Designing a minibinder against the YcgL domain protein PC1_1941

The target is the YcgL domain-containing protein PC1_1941 from Pectobacterium carotovorum subsp. carotovorum.

Target sequence: MFCVIYRSAKRDQTYLYVEKKDDFSRVPEELMKSFGTPQLAMVLPLDERKKLANADIEKVKLALQEQGFYLQVPPPVENLLNTPV

Starting binder, the first template: SMSRDEFMDRIARIQQESFGREPDEELLRSELNRLLEEADLSDEMRRMVEIMRENPKEVFEEMEELRRQNQ

Structure prediction before any mutation:
């Protein structure tokens, strides 16, 4: 299988993974609205026969197989700023 | 370590430059090796680079398909 990765125009460090170029048909409409215009970032071949020896990449592979996309977001900022409420 | 935005920008340049007018597998491998040597990559990023380095023909096949679809 292949992985085509798009960068969000609206959100830093936010990436959308799909199996085919411009195939966002399985991505929820609300998600695409918040993501903004997709900007092609890279392509990544994923060998279906091979264990990828990385838990994060295996998670992407499963998401593409099961729901047709994977959304990668940055970690929450509150853990870094320690801002009192 | 290298940010995800920096990593994605570097990979985008490497893939586009090595694909160019004629695919150049040696250029792809040399640029990916340089990235592995010079940058502080997470385990995930390092594995992504290794996958591309091990599968240069598959990278270029997908890029050729992307080019064809833009025609």
């Amino acid at each position: 299988m292949f992985c085509v990765i798009y960068r969000s125009a609206k959100r830093d460090q936010t990436y959308l993974y799909v199996e085919k170029k411009d195939d966002f048909s399985r991505v929820p409409e609300e998600l695409m609205k918040s993501f903004g215009t997709p900007q092609l970032a890279m392509v990544l071949p994923l060998d279906e026969r091979k264990k990828l020896a990385n838990a994060d990449i295996e998670k992407v592979k499963l998401a593409l197989q099961e729901q047709g996309f994977y959304l990668q977001v940055p970690p929450p900022v509150e853990n870094l700023l320690n801002t009192p409420v | 370590s290298m940010s995800r935005d920096e990593f994605m920008d570097r990979i985008a340049r490497i893939q586009q430059e090595s694909f160019g007018r004629e695919p150049d597998e040696e250029l792809l491998r040399s640029e990916l090796n340089r990235l592995l040597e010079e940058a502080d990559l997470s385990d995930e990023m390092r594995r992504m680079v290794e996958i591309m380095r091990e599968n240069p023909k598959e990278v270029f096949e997908e890029m050729e398909e992307l080019r064809r679809q833009n025609q």

Structures and outcomes alike are computed rather than measured, with each edit's effect inferred from the predicted interface.

1. What happens when the binder takes M8→Q, R47→Y, E58→V and L66→E? Result: a large predicted loss. In the template, binder M8 rests against target I5, Y15 and M42, and binder R47 hydrogen-bonds to the backbone of target L52. The variant cannot be placed reliably, so its contacts are unknown. Polar glutamine may suit the hydrophobic site poorly, but any of the edits could contribute.

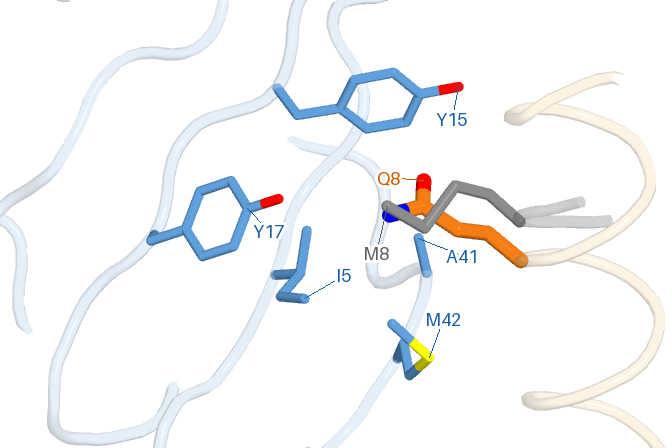
Binder M8→Q beside target I5, Y15 and M42, with the old side chain gray, the new one orange and target residues blue. Dashes in these pictures mark polar contacts in a single prediction; the text follows the consensus of the predictions, so the two can differ.

2. How do two aromatic edits in helix 3, E44→Y and M48→W, fare? Result: the predicted loss is large. Tyrosine removes a negative charge beside target D56 and reaches target N54 and I57, while tryptophan trades target M42 for L46. Far away in helix 1, binder D5 loses its hydrogen bond to the backbone of target Q13, suggesting that the added bulk disturbs the overall fit.

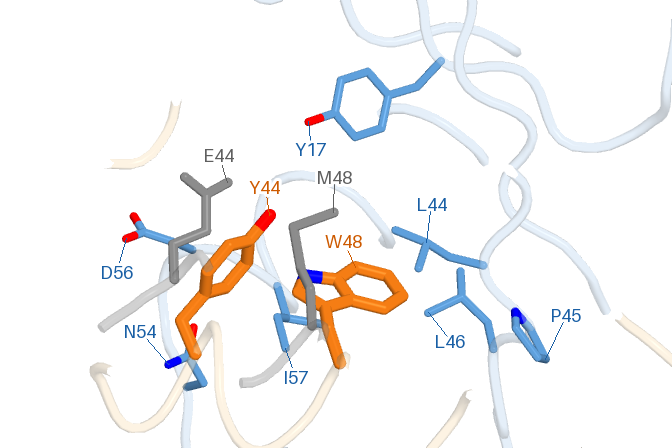
Binder E44→Y and M48→W among target L44, L46, N54, D56 and I57.

3. What follows from R4→M, E44→L, R47→S and E54→D? Result: essentially no predicted change, and the template stays. Methionine keeps contact with target Y15 and Q72, and leucine meets target D56 and I57 without charge repulsion. Serine hydrogen-bonds to target N54 instead of the L52 backbone, while the shorter aspartate drops a salt bridge to target K50. Benefits and costs may cancel.

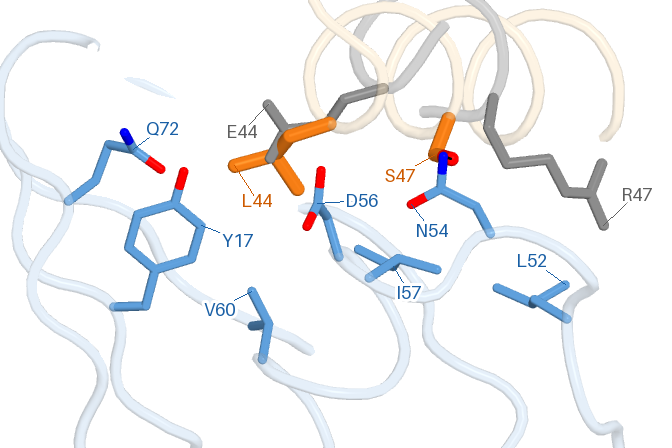
Binder E44→L and R47→S near target L52, N54, D56 and I57.

4. What does pairing R47→T with E62→W do? Result: it brings a large predicted loss. The template's arginine touches target L52, N54 and I57, and its glutamate lies against target F2 and V43. No dependable arrangement emerges for the variant, so contacts cannot explain the outcome. Tryptophan may be too bulky, and threonine generally favors helices less than arginine does.

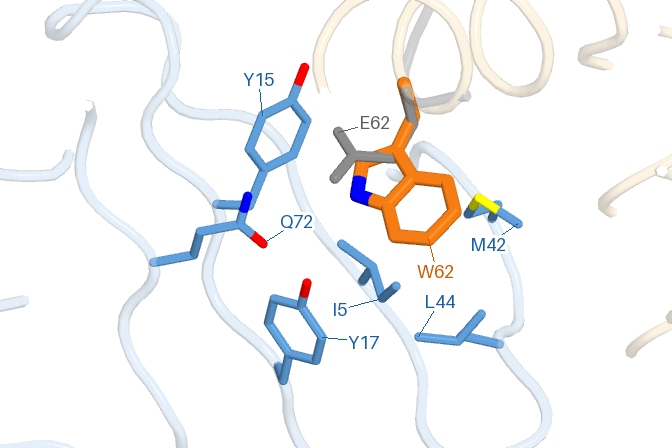
Binder E62→W, with the old binder laid onto the new pose, near target I5, Y15, Y17 and M42.

5. How does the template respond to A12→F, E44→A and E62→M? Result: with a predicted loss. Binder A12 only grazes target A41, whereas phenylalanine reaches target L40 and M42. The new alanine touches target I57, and methionine retains target F2 and V43. However, the binder shifts and its M8 leaves target I5, so the new contacts may come at the expense of existing ones.

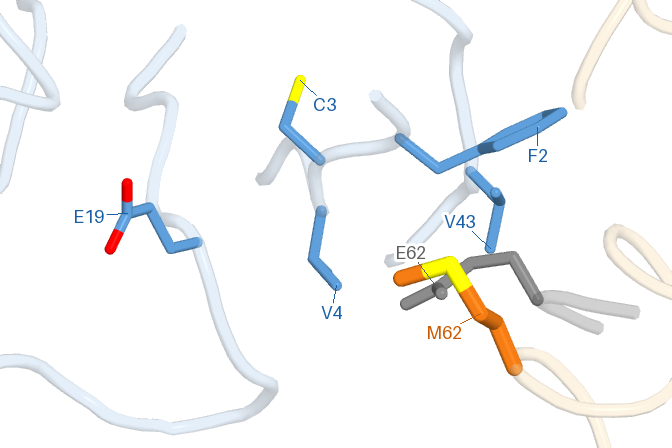
Binder E62→M beside target F2, V4 and V43.

6. What is the effect of R4→M, I11→M, E44→F and L66→M? Result: a predicted gain, and this variant becomes the template. Phenylalanine in helix 3 replaces an acid beside target D56 and extends to target I57 and V60. Binder M66 in helix 4 adds target V4 and V43 to its K21 contact. In helix 1, binder M4 stays against target Y15 and Q72, though without arginine's hydrogen bond, and binder M11 keeps target M42. Less repulsion and wider hydrophobic contact plausibly help, but no edit is isolated.

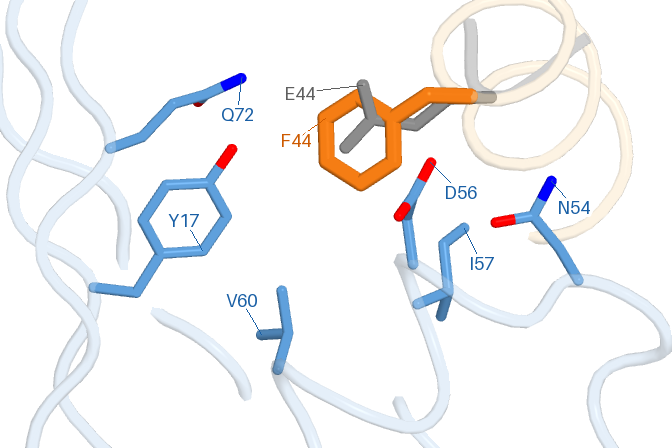
Binder E44→F beside target D56, I57 and V60.

7. Where do M4→E, D43→E, R47→K and Q69→K lead? Result: to a large predicted loss, with no trustworthy placement of the binder. In the template, binder D43 and Q69 only skim the target, whereas binder M4 and R47 are well engaged. A charge against target Y15, or altered contact around target L52, could be responsible, but both are guesses.

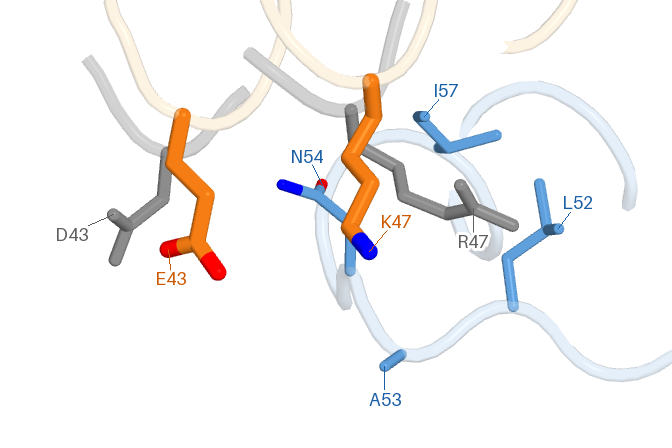
Binder R47→K and D43→E near target L52, A53, N54 and I57.

8. How does a variant with D5→K, R47→L, N55→M and N70→Y compare? Result: it shows a predicted loss. Lysine gives up aspartate's hydrogen bonds to target Y15 and the Q13 backbone, and binder D9 loses its salt bridge to target R7. Leucine keeps arginine's neighbors but cannot bond to the backbone of target L52. Methionine still meets target P45 and tyrosine leans on target K21, apparently without compensating.

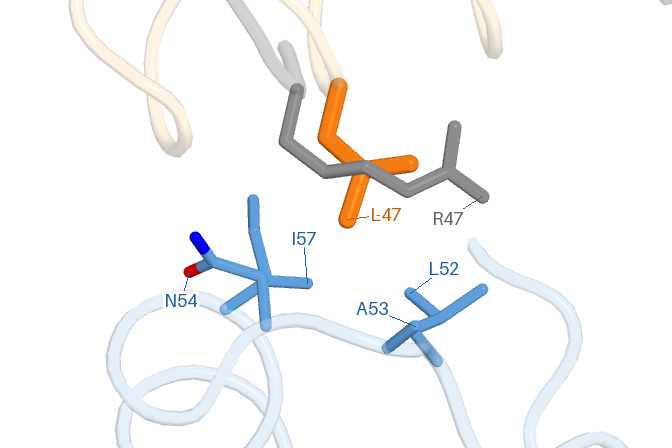
Binder R47→L beside target L52, N54 and I57.

9. What comes of R47→S together with M66→L? Result: a loss is predicted. Serine keeps target N54 but lets go of L52 and I57, and leucine keeps target K21 but lets go of V4 and V43. Since variant 3 carries the same serine without net cost, suspicion leans toward the shorter reach of binder L66, although the backgrounds differ.

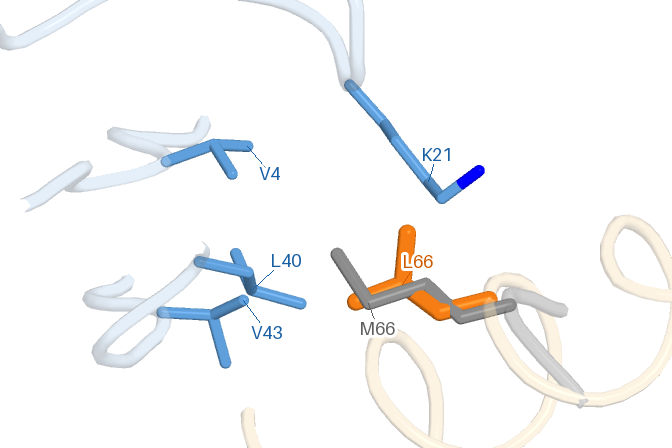
Binder M66→L among target V4, K21, L40 and V43.

10. What do D5→R, D9→E, D43→S and Q69→W produce? Result: a predicted loss. Arginine might seem a good partner for target D12, yet it hardly reaches it and forfeits the hydrogen bonds to target Q13 and Y15. Glutamate preserves the charge of binder D9 but not its salt bridge to target R7, suggesting that geometry matters here. Serine remains peripheral, and tryptophan's contacts with target K21 and D22 do not rescue the variant.

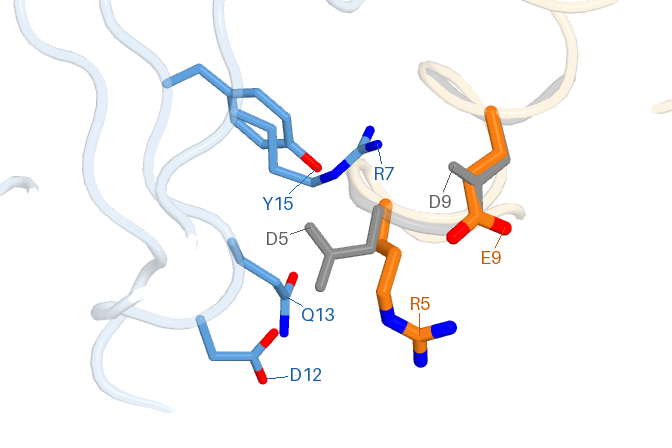
Binder D5→R and D9→E near target R7, D12, Q13 and Y15.

11. What if the edits are D5→N, R47→M, M52→I and N70→Q? Result: the prediction is a loss. Asparagine hydrogen-bonds to target D12 and Y15 but no longer to the Q13 backbone, and methionine loses target L52. Isoleucine retains target L44, while glutamine meets target K21 and L40. Binder Q15 also loses its bond to the backbone of target V43, so the cost may be spread over several sites.

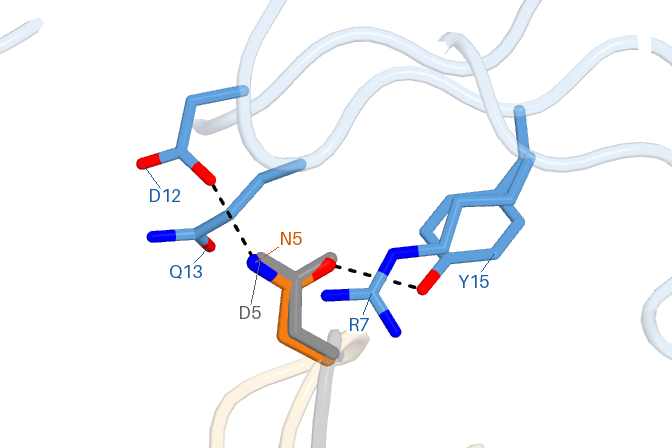
Binder D5→N beside target R7, D12, Q13 and Y15.

12. How do F44→Y, E58→F, V59→I and M66→Q work out? Result: they give a predicted loss. Tyrosine gains a hydrogen bond to target Y17 but leaves V60, and glutamine loses target V4 and V43. The new phenylalanine adds target F2, and isoleucine keeps target P45. Reduced hydrophobic contact at binder positions 44 and 66 may outweigh the additions.

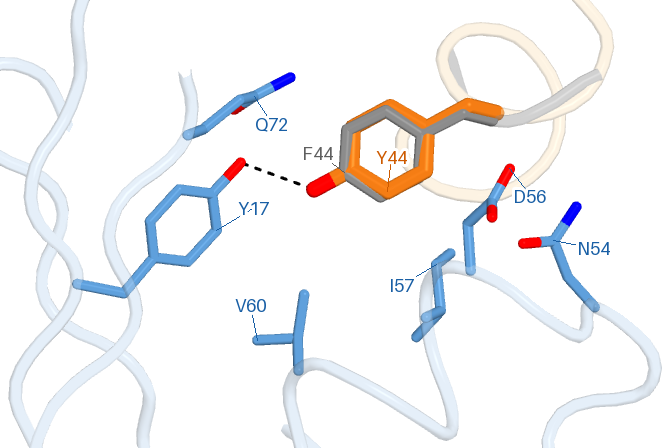
Binder F44→Y near target Y17, D56, I57 and V60.

13. What is the outcome of M8→S, R47→I and N55→Y? Result: a predicted loss. Small, polar serine retains only target Y15 from methionine's contacts with I5, Y15 and M42, probably leaving that patch underfilled. Isoleucine gives up target L52, which may also matter, while tyrosine lies on target P45 as asparagine does.

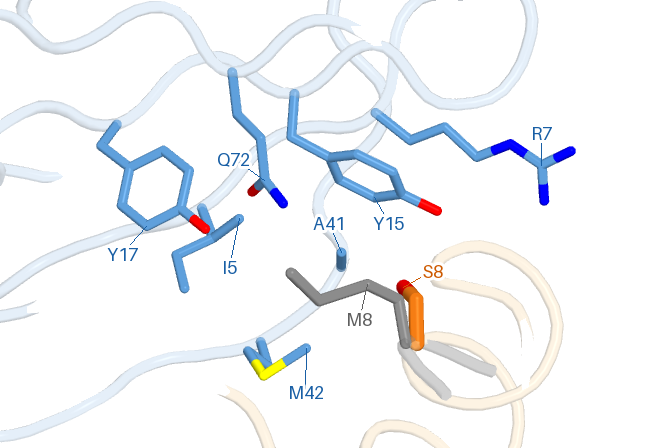
Binder M8→S beside target I5, Y15 and M42.

14. What happens when helix 4 takes E58→Y and E62→I? Result: a slight predicted gain, and both edits enter the template. Where binder E58 touches only target P45, tyrosine also covers target M1 and F2 and hydrogen-bonds to the M1 backbone. Isoleucine keeps glutamate's contacts with target F2 and V43. This largely nonpolar surface plausibly prefers uncharged partners, though the two contributions cannot be separated.

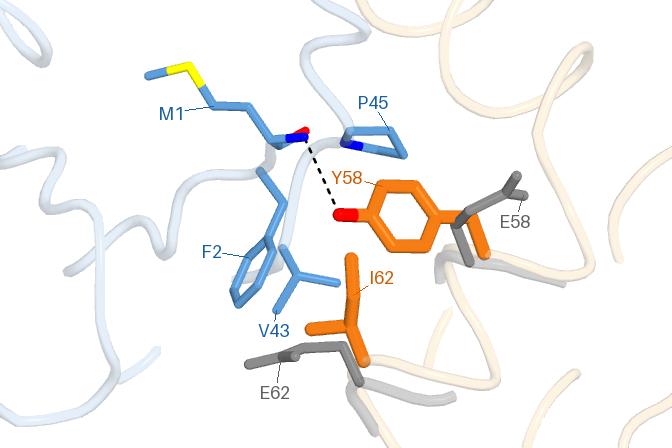
Binder E58→Y and E62→I against target M1, F2, V43 and P45.

15. How does the design fare with E26→D, R47→A and V49→A? Result: the variant makes a slight predicted gain and is the new template. Binder A47 loses the backbone bond to target L52 but still touches target N54 and I57, so that bond is dispensable here. Binder positions 26 and 49 have no lasting target contact before or after. The contacts offer no clear explanation, though alanine's preference for helices may help.

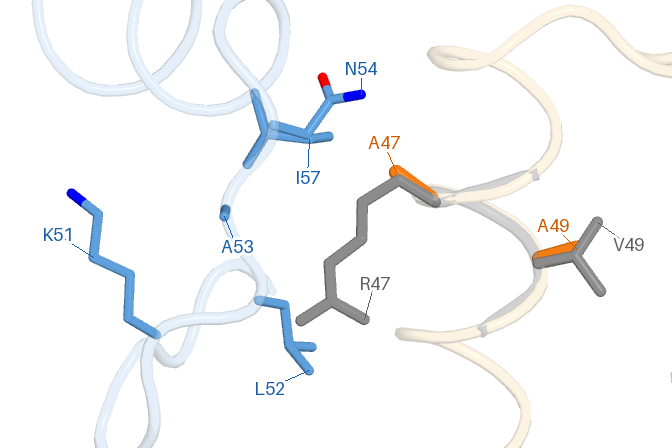
Binder R47→A and V49→A, shown with target L52, N54 and I57.

16. What do A47→N, Y58→E and M66→L bring? Result: a predicted loss. Asparagine leaves target I57, glutamate leaves target M1 and F2, and leucine leaves target L40 and V43. Glutamate does form a salt bridge with target R49, but that seems too little to offset the thinner nonpolar contact at all three sites.

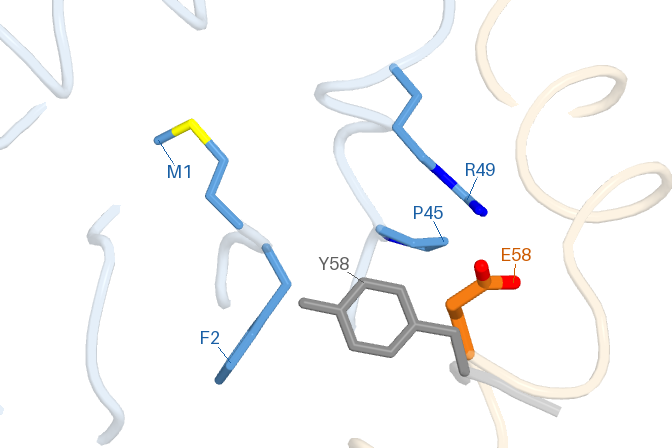
Binder Y58→E near target M1, F2, P45 and R49.

17. What effect do E6→D and F19→L have in helix 1? Result: they lead to a predicted loss. Neither position holds a consistent target contact in either form, yet binder Y58 loses target M1. The cause is unclear and may be indirect, perhaps aspartate's weaker helix preference or changed packing within the binder.

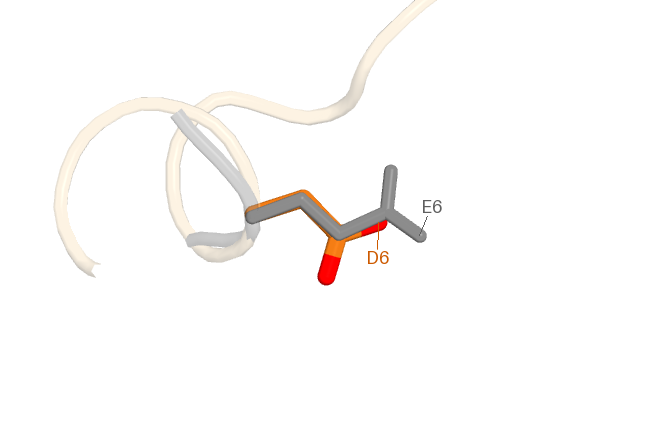
Binder E6→D, with no target residue near enough to draw.

18. How does the combination D5→E, Q15→E, M48→F and Y58→P perform? Result: a large loss is predicted. Binder E5 loses the hydrogen bonds to target Q13 and Y15, whereas binder E15 keeps glutamine's contacts. Phenylalanine adds target I5 and M42 while binder M8 loses I5, which hints at competition for space. Proline gives up target M1 and may also distort helix 4.

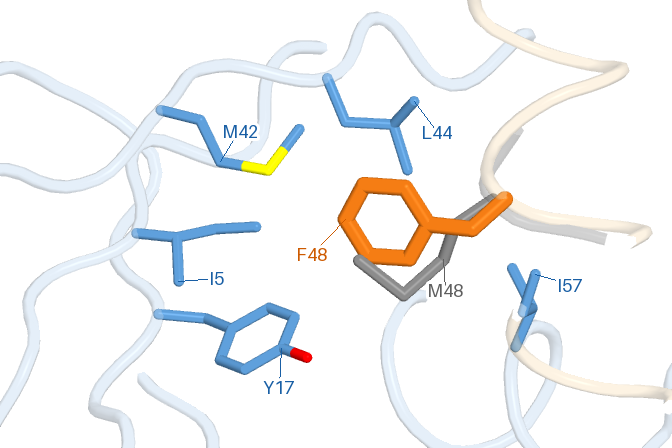
Binder M48→F among target I5, M42 and L44.

19. What happens with M11→I, D26→E, F44→E and M52→S? Result: a large predicted loss. Binder E44 leaves target D56 and I57, instead forming a salt bridge with target K59 and a hydrogen bond with target Y70. Isoleucine keeps target M42, serine meets target P45, and binder position 26 stays off the interface. Distant binder D5 also loses target Q13, suggesting a broad rearrangement that the new polar contacts do not repay.

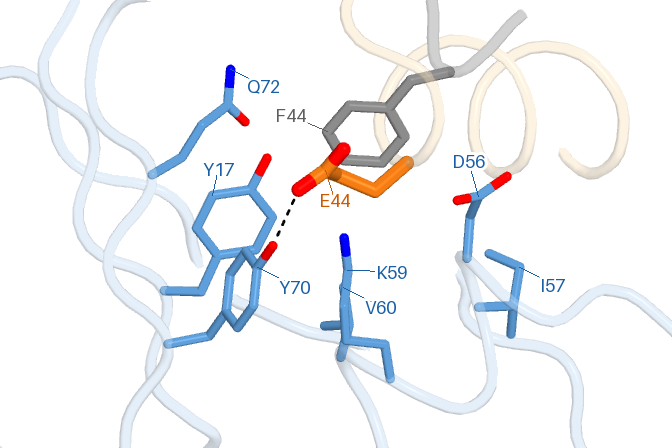
Binder F44→E near target D56, I57, K59, V60 and Y70.

The best design overall is variant 15, a large predicted gain over the start, with a confidently modelled interface. It carries R4→M, I11→M, E44→F and L66→M from variant 6, E58→Y and E62→I from variant 14, and its own E26→D, R47→A and V49→A.

Final binder: SMSMDEFMDRMARIQQESFGREPDEDLLRSELNRLLEEADLSDFMRAMAEIMRENPKYVFEIMEEMRRQNQ

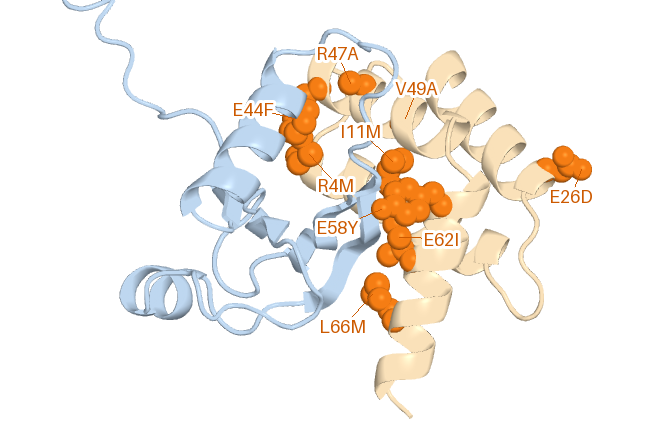
The whole final complex, with the target pale blue, the binder pale orange and side chains that differ from the start as orange spheres.

The predictions favor a binder that spreads hydrophobic contact across three helices, though every preference is inferred from edits made in groups. In helix 1, they favor flexible methionines at positions 4, 8 and 11, which together cover target I5, Y15, M42 and Q72. In helix 3, they favor phenylalanine at 44 against target I57 and V60, with binder M48 and I51 over target L44 and P45, and alanine suffices at 47. In helix 4, they favor tyrosine at 58 and isoleucine at 62 around target F2, and a methionine at 66 that reaches target V43.

The favored polar contacts appear to depend on exact reach: binder D5 to target Q13 and Y15, binder D9 to target R7, and binder Q15 to the backbone of target V43. The predictions argue against replacing binder D5, putting polar residues at 8, placing large aromatics at 48, returning an acid to 44 or 58, and using shorter or polar side chains at 66. They also caution that a new salt bridge need not make up for lost packing, and that edits away from the interface can still carry a cost.